# A minibinder against the major tail protein

A valine in a loop of the major tail protein stood out in this binding site: the starting minibinder gathered around it, touching it with both helices and its N-terminal loop. The rest of the site spread over neighbouring strands and out to the end of the target chain.

Target sequence: MSKSTVVIADRLLCDDRDIGDYVKLTLPELKWKTDTMTGAGIGGDIDVPLYGLAEAMSCQIDLRSVSAENAALVMTPGAHKIEARFNRNAMKSDGSVIKAGTKVFMTGFSAGLSAGSVQRGSAMEGNASLSVYRYRWVEDGQELFLVDQVNQKVKVKGRDYSDALQV

Starting binder: SNPFPNENGEGQTKEEVEQTLIDKIERYSKKYEEAKAAGDKKRMRITAALRDLRIRILKLLLGL

Predicted starting complex, target first:
Amino acid sequence: MSKSTVVIADRLLCDDRDIGDYVKLTLPELKWKTDTMTGAGIGGDIDVPLYGLAEAMSCQIDLRSVSAENAALVMTPGAHKIEARFNRNAMKSDGSVIKAGTKVFMTGFSAGLSAGSVQRGSAMEGNASLSVYRYRWVEDGQELFLVDQVNQKVKVKGRDYSDALQV
Amino acid sequence: SNPFPNENGEGQTKEEVEQTLIDKIERYSKKYEEAKAAGDKKRMRITAALRDLRIRILKLLLGL
């Protein structure tokens, strides 16, 4: 069994163009809305996840500095396709190290830009945020999950849960 | 390029995305009315949320 330890290479693309000067990508939290089931025996109410009905998703891109180029790229109105590519070291049980490759795909709309701060001798450290409506994780060429709010698709490791809401 | 590829990563055109949203809005609106007629408040909540999300995305795509 391999274990991932450290991100060792990364690349971030917006609409198929490299976002230079990014420092960190904060990925969305995937969280399902719940329904409270009442009257279930001893113990009362429980919260039941509504698989397919997600809470609002967002991502944040931290920049070393905000520029006209990277700000325009992520702040132009309309939908943006974000693709993150990164590798991680993984240690196999025999002690050898291999790289594990990940691609994350998101589609969203610009939700904000923070220009950071101006201080002598310091980077501005701004950020951009997007509201995310499609979120896909691919590990070593295999899709781990997809949440697509246009097409109402929910897939996890090849299994389709898109009709889980039974509506 | 198309920002909302289908489930396999293949592109839908902008027009196809818009039409999908319109179709889903209509479908969930119908299901909402069916749930309302049946007094099924849980299905009303779920179908309204699914409908309203697609309305929001469609407005963003159309610039409204």

Nothing was measured in a lab; every structure and every effect described here was a computational prediction.

## Variant 1: T20V, A49R, R54Q, I57V

The predicted outcome of T20V, A49R, R54Q and I57V was a large loss in target engagement. Binder Arg54 had hydrogen-bonded to target Gln152 and the Gln149 backbone, while binder Ile57 had rested against target Tyr133, Gln149 and Val150. Shortening both may have undermined the second helix's hold, but the variant could not be placed reliably, so the cause stayed open.

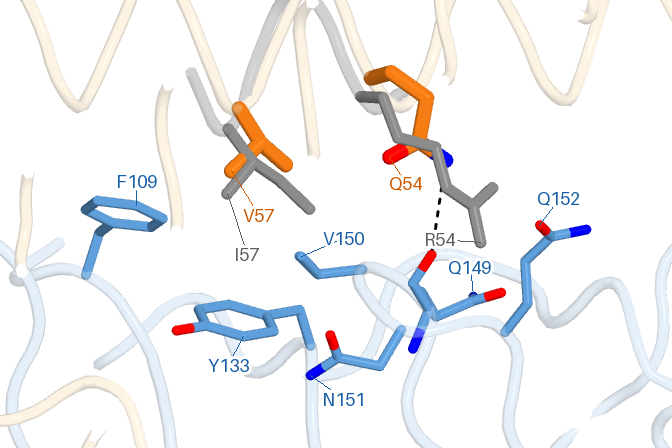
R54Q and I57V near target Tyr133, Gln149, Val150 and Gln152, with old side chains gray, new ones orange and target residues blue. These views use one predicted model apiece and draw its polar contacts as dashes; some don't hold up in repeat predictions, and the text doesn't count them.

## Variant 2: E7V, N8W, I57V

Together, E7V, N8W and I57V had a neutral influence on predicted binding. Binder position 7 exchanged a salt bridge to target Lys153 for contact with Ala79 and Thr107, and the new Trp8 spread over a patch including target Phe109 and Arg134. Binder Val17 and Thr20 lost their packing against target Val150, perhaps offsetting those gains.

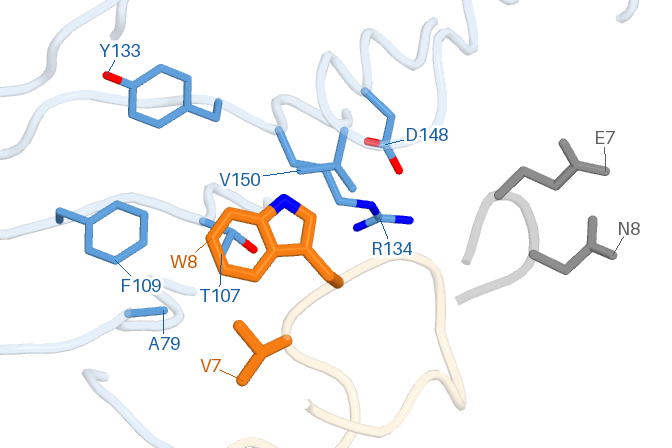
N8W and E7V near target Ala79, Thr107, Phe109 and Arg134, with the old binder laid onto the new pose.

## Variant 3: K31H

With K31H, modelled binding appeared unaffected. Like the lysine, the histidine lay against target Val167 and hydrogen-bonded to its backbone, suggesting that either side chain could do the job. The starting design remained the running best.

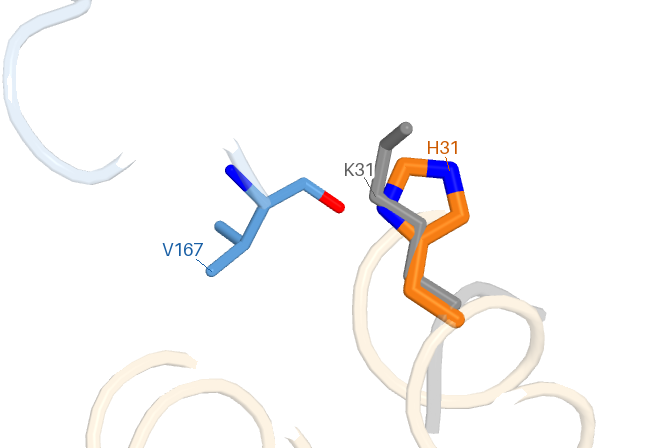
K31H beside target Val167.

## Variant 4: P3G, E7M, Y28R, L60F

The variant with P3G, E7M, Y28R and L60F fell far short of the running best in predicted binding. Binder Pro3 had touched target Ala79, binder Glu7 had paired with target Lys153, and binder Leu60 had met target Phe109 and Tyr133. A floppier loop or a crowded aromatic patch could have been responsible, but no dependable arrangement of the complex emerged.

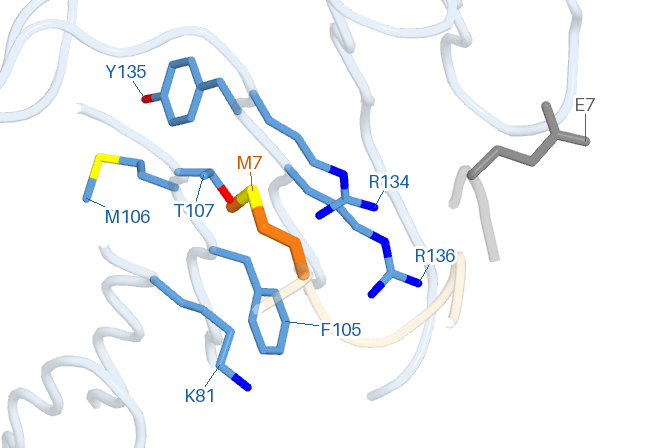
E7M near target Lys81, Phe105, Arg134 and Arg136, with the variant laid onto the earlier design's pose.

## Variant 5: P5Y

P5Y yielded a binder predicted to be tighter. In the binder's loop, the proline had touched target Arg134; the tyrosine kept that contact, reached target Lys81 and made a backbone hydrogen bond to target Asn151. An aromatic ring suits the long stems of basic side chains, although simply freeing the backbone from proline may also have helped. This variant became the running best.

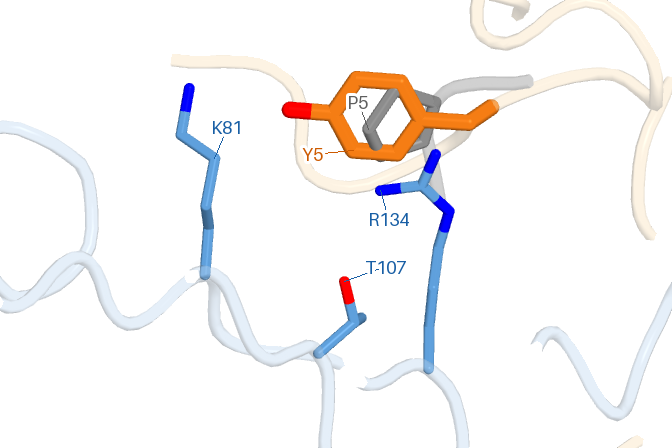
P5Y with target Lys81, Thr107 and Arg134.

## Variant 6: K24A

Computed binding after K24A was on par with the running best. Lys24, on the binder's first helix, had leaned on target Asn151, whereas alanine made no lasting contact. The lysine seemed dispensable, but the mutation was not kept.

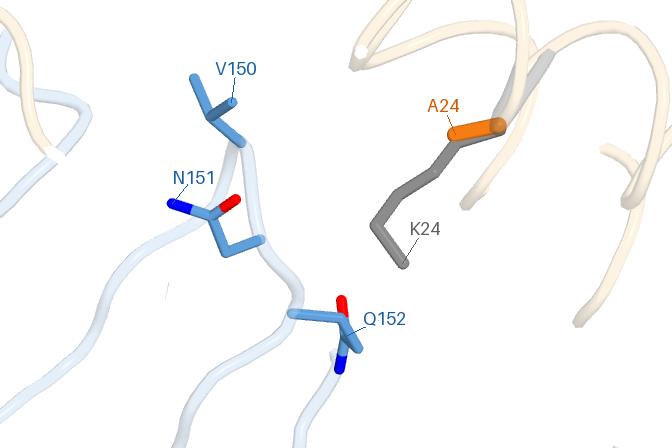
K24A near target Val150, Asn151 and Gln152.

## Variant 7: T20I, K24A, K31H

The predicted outcome of T20I, K24A and K31H was an improvement. Binder Thr20 had only grazed target Val150, but isoleucine packed against it, matching one hydrophobic side chain with another. Binder His31 hydrogen-bonded to the backbone of target Val167, and Ala24 made little contact. Since K24A and K31H had each been neutral, T20I was the likeliest contributor, though it was never tested alone. All three were carried forward.

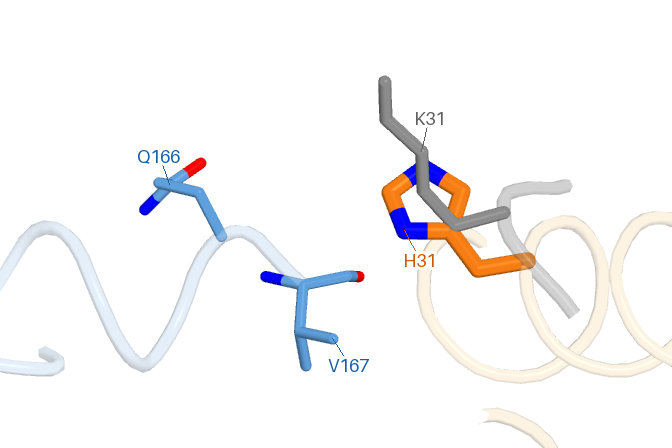
K31H with target Gln166 and Val167.

## Variant 8: P3K, F4Y, E7P, L53Y

P3K, F4Y, E7P and L53Y together disfavored binding in the prediction. Binder positions 3 and 4 let go of target Ala79, and proline could not replace the salt bridges from binder Glu7 to target Lys153 and Lys155. Binder Tyr53 touched target Gln149 as the leucine had, so the loop looked the more probable source of the loss.

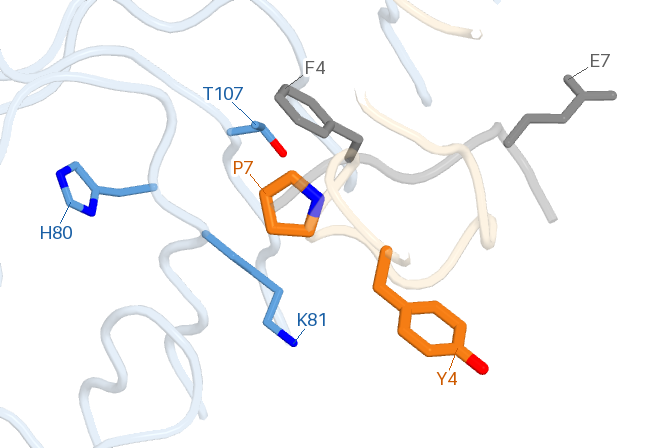
E7P and F4Y near target His80, Lys81 and Thr107, with the old binder laid onto the new pose.

## Variant 9: D23N, R43K, I46L

In the presence of D23N, R43K and I46L, modelled binding appeared diminished. Binder position 46, on the second helix, moved from target Leu50 to target Leu53 and Val167. Binder position 23 stayed clear of the target, and position 43 still only brushed it. These contacts did not explain the decline.

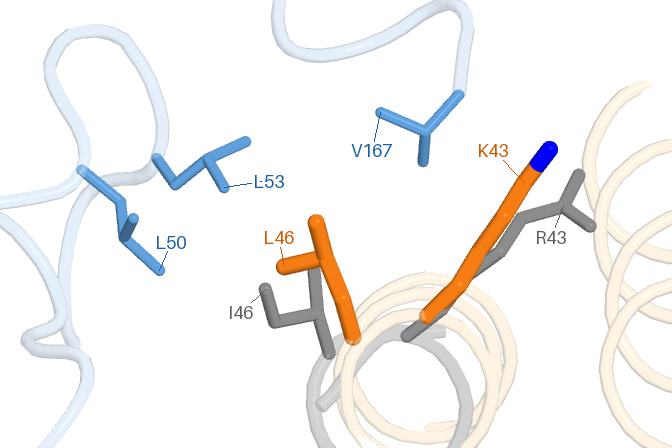
I46L and R43K near target Leu50, Leu53 and Val167.

## Variant 10: Y5A, E26K, I46L, L53M

The variant with Y5A, E26K, I46L and L53M outperformed the running best in predicted binding. Binder Met53 added target Glu55 to the existing Gln149 contact, binder Leu46 stayed on target Leu50, and binder Lys26 lay outside the interface.

Ala5 gave up the tyrosine's packing, but the binder's loop found other partners. Its Asn2 made a backbone hydrogen bond to target Lys81, and its Glu7 lay against target Phe105, salt-bridged to Arg134 and Arg136. The smaller residue may have let the loop settle differently, though no single mutation could be credited. All four were carried forward.

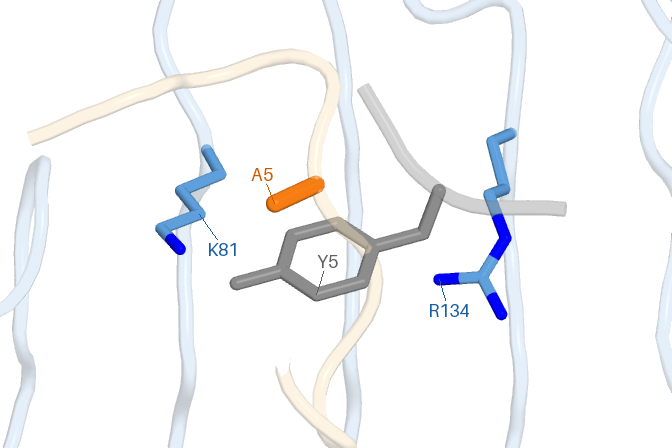
Y5A with target Lys81 and Arg134.

## Variant 11: V17A

V17A yielded a binder predicted to be far looser. Val17, on the binder's first helix, had nestled against target Val150, which alanine could scarcely reach. As this was the only mutation, it made a strong case that hydrophobic bulk was needed here, even though the difference was just two methyl groups.

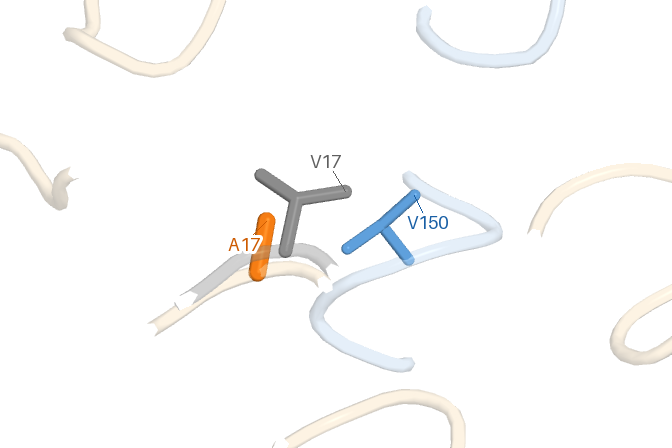
V17A beside target Val150.

## Variant 12: E7G, Q12E, R43Q

Expected binding after E7G, Q12E and R43Q was far worse than that of the running best. Glycine erased the salt bridges from binder position 7 to target Arg134 and Arg136, and binder Glu12 lost the glutamine's hydrogen bond to target Asn151. Binder position 43 remained marginal, which pointed to the loop's lost polar contacts as the probable cause.

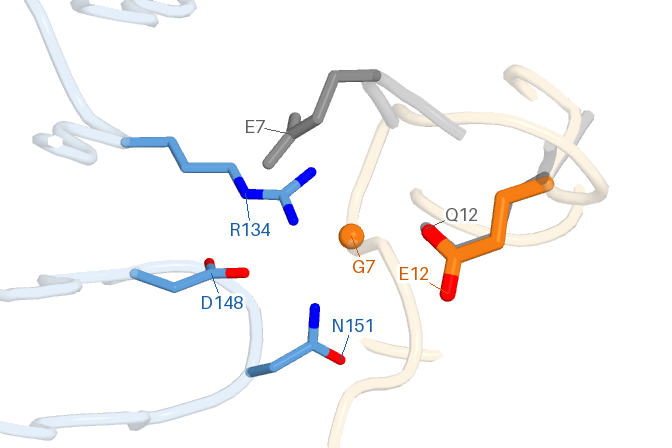
E7G and Q12E near target Arg134, Asp148 and Asn151, with the old binder laid onto the new pose.

## Variant 13: N2T, E7D, R27Q

The computed outcome of N2T, E7D and R27Q was a large loss of engagement. Binder Asp7 still paired with target Arg134 and Arg136, but lacked the glutamate's packing against target Phe105. Binder Thr2 left target Lys81, binder Gln27 lost the arginine's hydrogen bonds to target Gln152 and the Leu165 backbone, and the binder shifted. Keeping the charge at position 7 was not enough in this combination.

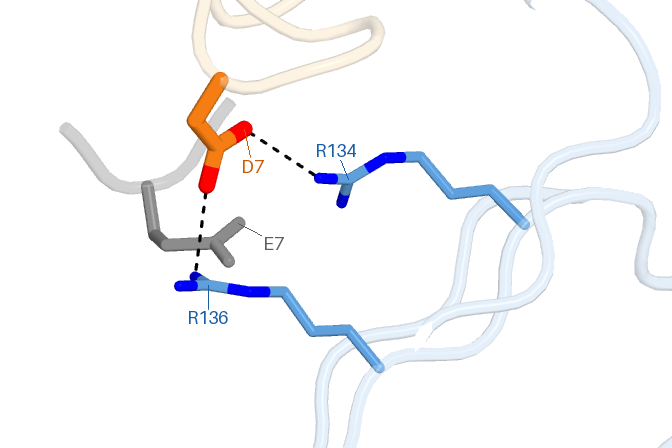
E7D with target Arg134 and Arg136, with the old binder laid onto the new pose.

## Variant 14: N2S, V17L, L60R

N2S, V17L and L60R strongly disfavored predicted binding. The binder moved, its Ser2 lost target Lys81, and its Leu17 only skimmed target Val150 despite being larger than valine. Binder Arg60 still lay on target Phe109, but brought a charge to a hydrophobic contact. Any of these changes could have contributed.

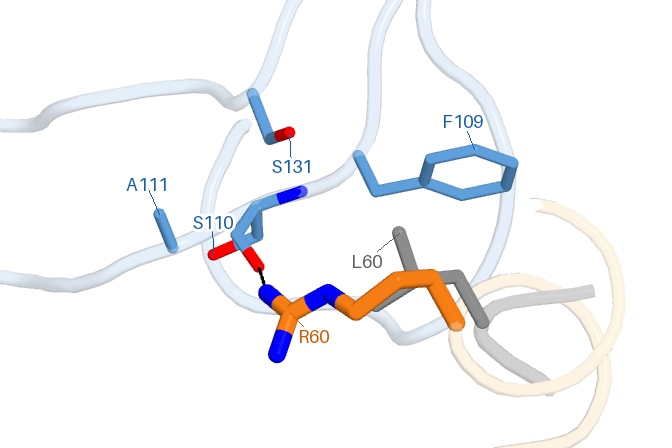
L60R near target Phe109, Ser110, Ala111 and Ser131.

## Variant 15: A24S

With A24S, computed binding appeared unchanged. The serine formed a hydrogen bond to target Gln152, which alanine had hardly touched. Such a bond often just replaces one to water, which may be why it brought no benefit. The running best kept Ala24.

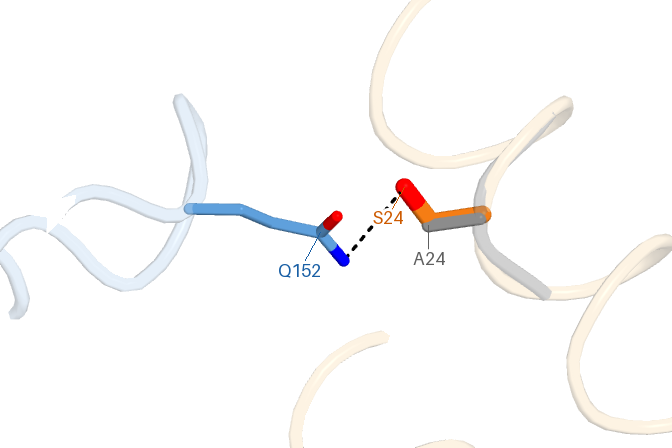
A24S beside target Gln152.

## Variant 16: A24L, A49V, L61R

The variant with A24L, A49V and L61R badly underperformed the running best in modelled binding. Binder Ala24 and Ala49 had lightly touched target Gln152 and Lys33 respectively, and binder Leu61 had packed against target Phe109. Added bulk or a charge beside that ring might have interfered, but the binder's placement was too uncertain to tell.

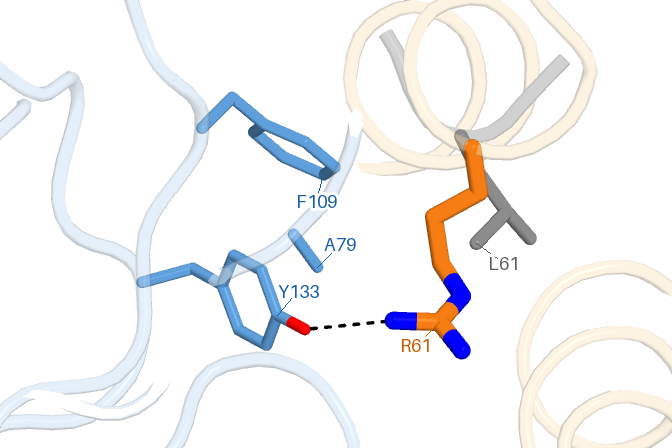
L61R near target Ala79, Phe109 and Tyr133.

## Variant 17: A5I, K42L, L61Y

A5I, K42L and L61Y gave a binder expected to be much looser. Binder Leu42 could not keep the lysine's salt bridge to target Asp35, and binder Tyr61 retained little contact with target Phe109. Binder Ile5 gained backbone hydrogen bonds to target Arg134 and Asn151, but binder Val17 came away from target Val150. The losses apparently outweighed the new loop contacts.

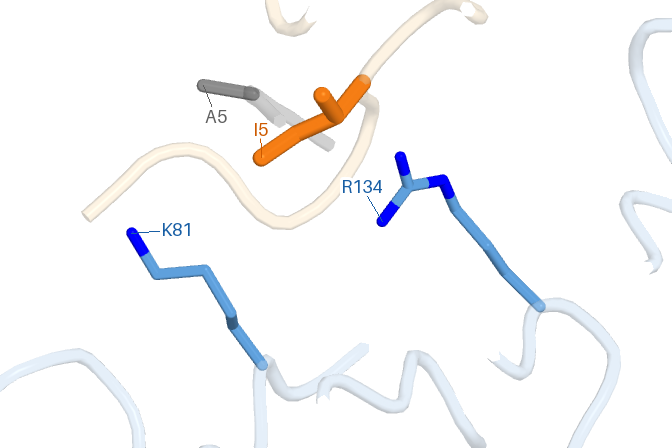
A5I with target Lys81 and Arg134.

## Variant 18: F4L, E7V, R45M, L60Q

Predicted binding after F4L, E7V, R45M and L60Q was far below that of the running best. Salt bridges vanished from binder position 7 to target Arg134 and Arg136, and from binder position 45 to target Asp35. The binder sat differently, with its Leu4 off target Ala79 and its polar Gln60 against target Phe109. With so much disturbed, no mutation could be singled out.

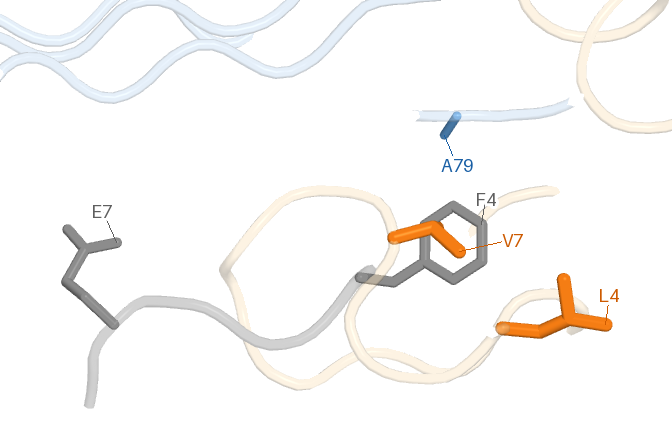
E7V and F4L with target Ala79, with the old binder laid onto the new pose.

## The overall best

Variant 10 was the best design, with a confidently modelled interface and predicted binding far better than the start's. Its net mutations were P5A, T20I, K24A, E26K, K31H, I46L and L53M.

Final binder: SNPFANENGEGQTKEEVEQILIDAIKRYSKHYEEAKAAGDKKRMRLTAALRDMRIRILKLLLGL

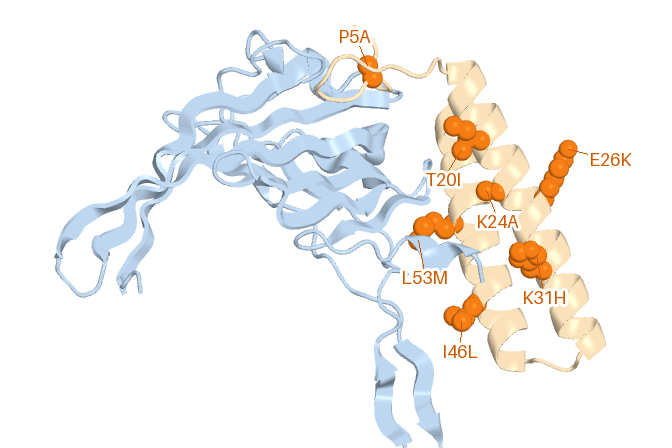
The whole final complex, with the target pale blue, the binder pale orange and the side chains that differ from the start as orange spheres.

## What this target wants from a binder

The predictions favored close hydrophobic packing around target Val150, supplied by binder Val17, Ile20 and Leu21, with the clearest evidence for Val17. Along the binder's second helix, Ile57 met target Tyr133, Leu60 and Leu61 covered target Phe109, and Leu46 and Leu50 met target Leu50 and Leu53 respectively.

The favored polar contacts surrounded this packing. Binder Glu7 offered both charge for target Arg134 and Arg136 and reach toward Phe105, while binder Lys42 and Arg45 paired with target Asp35. Binder Gln12, Arg27 and His31 hydrogen-bonded to target Asn151, Gln152 and the Val167 backbone respectively. Binder position 24 tolerated lysine, alanine or serine, and position 5 did better with tyrosine than proline, although the best design carried alanine.

The predictions argued most directly against shrinking binder Val17. Less firmly, because those mutations came in groups, they disfavored replacing the leucines facing target Phe109 with charged, polar or aromatic residues, removing the final design's salt bridges, and pulling the binder's loop off target Ala79 and Lys81.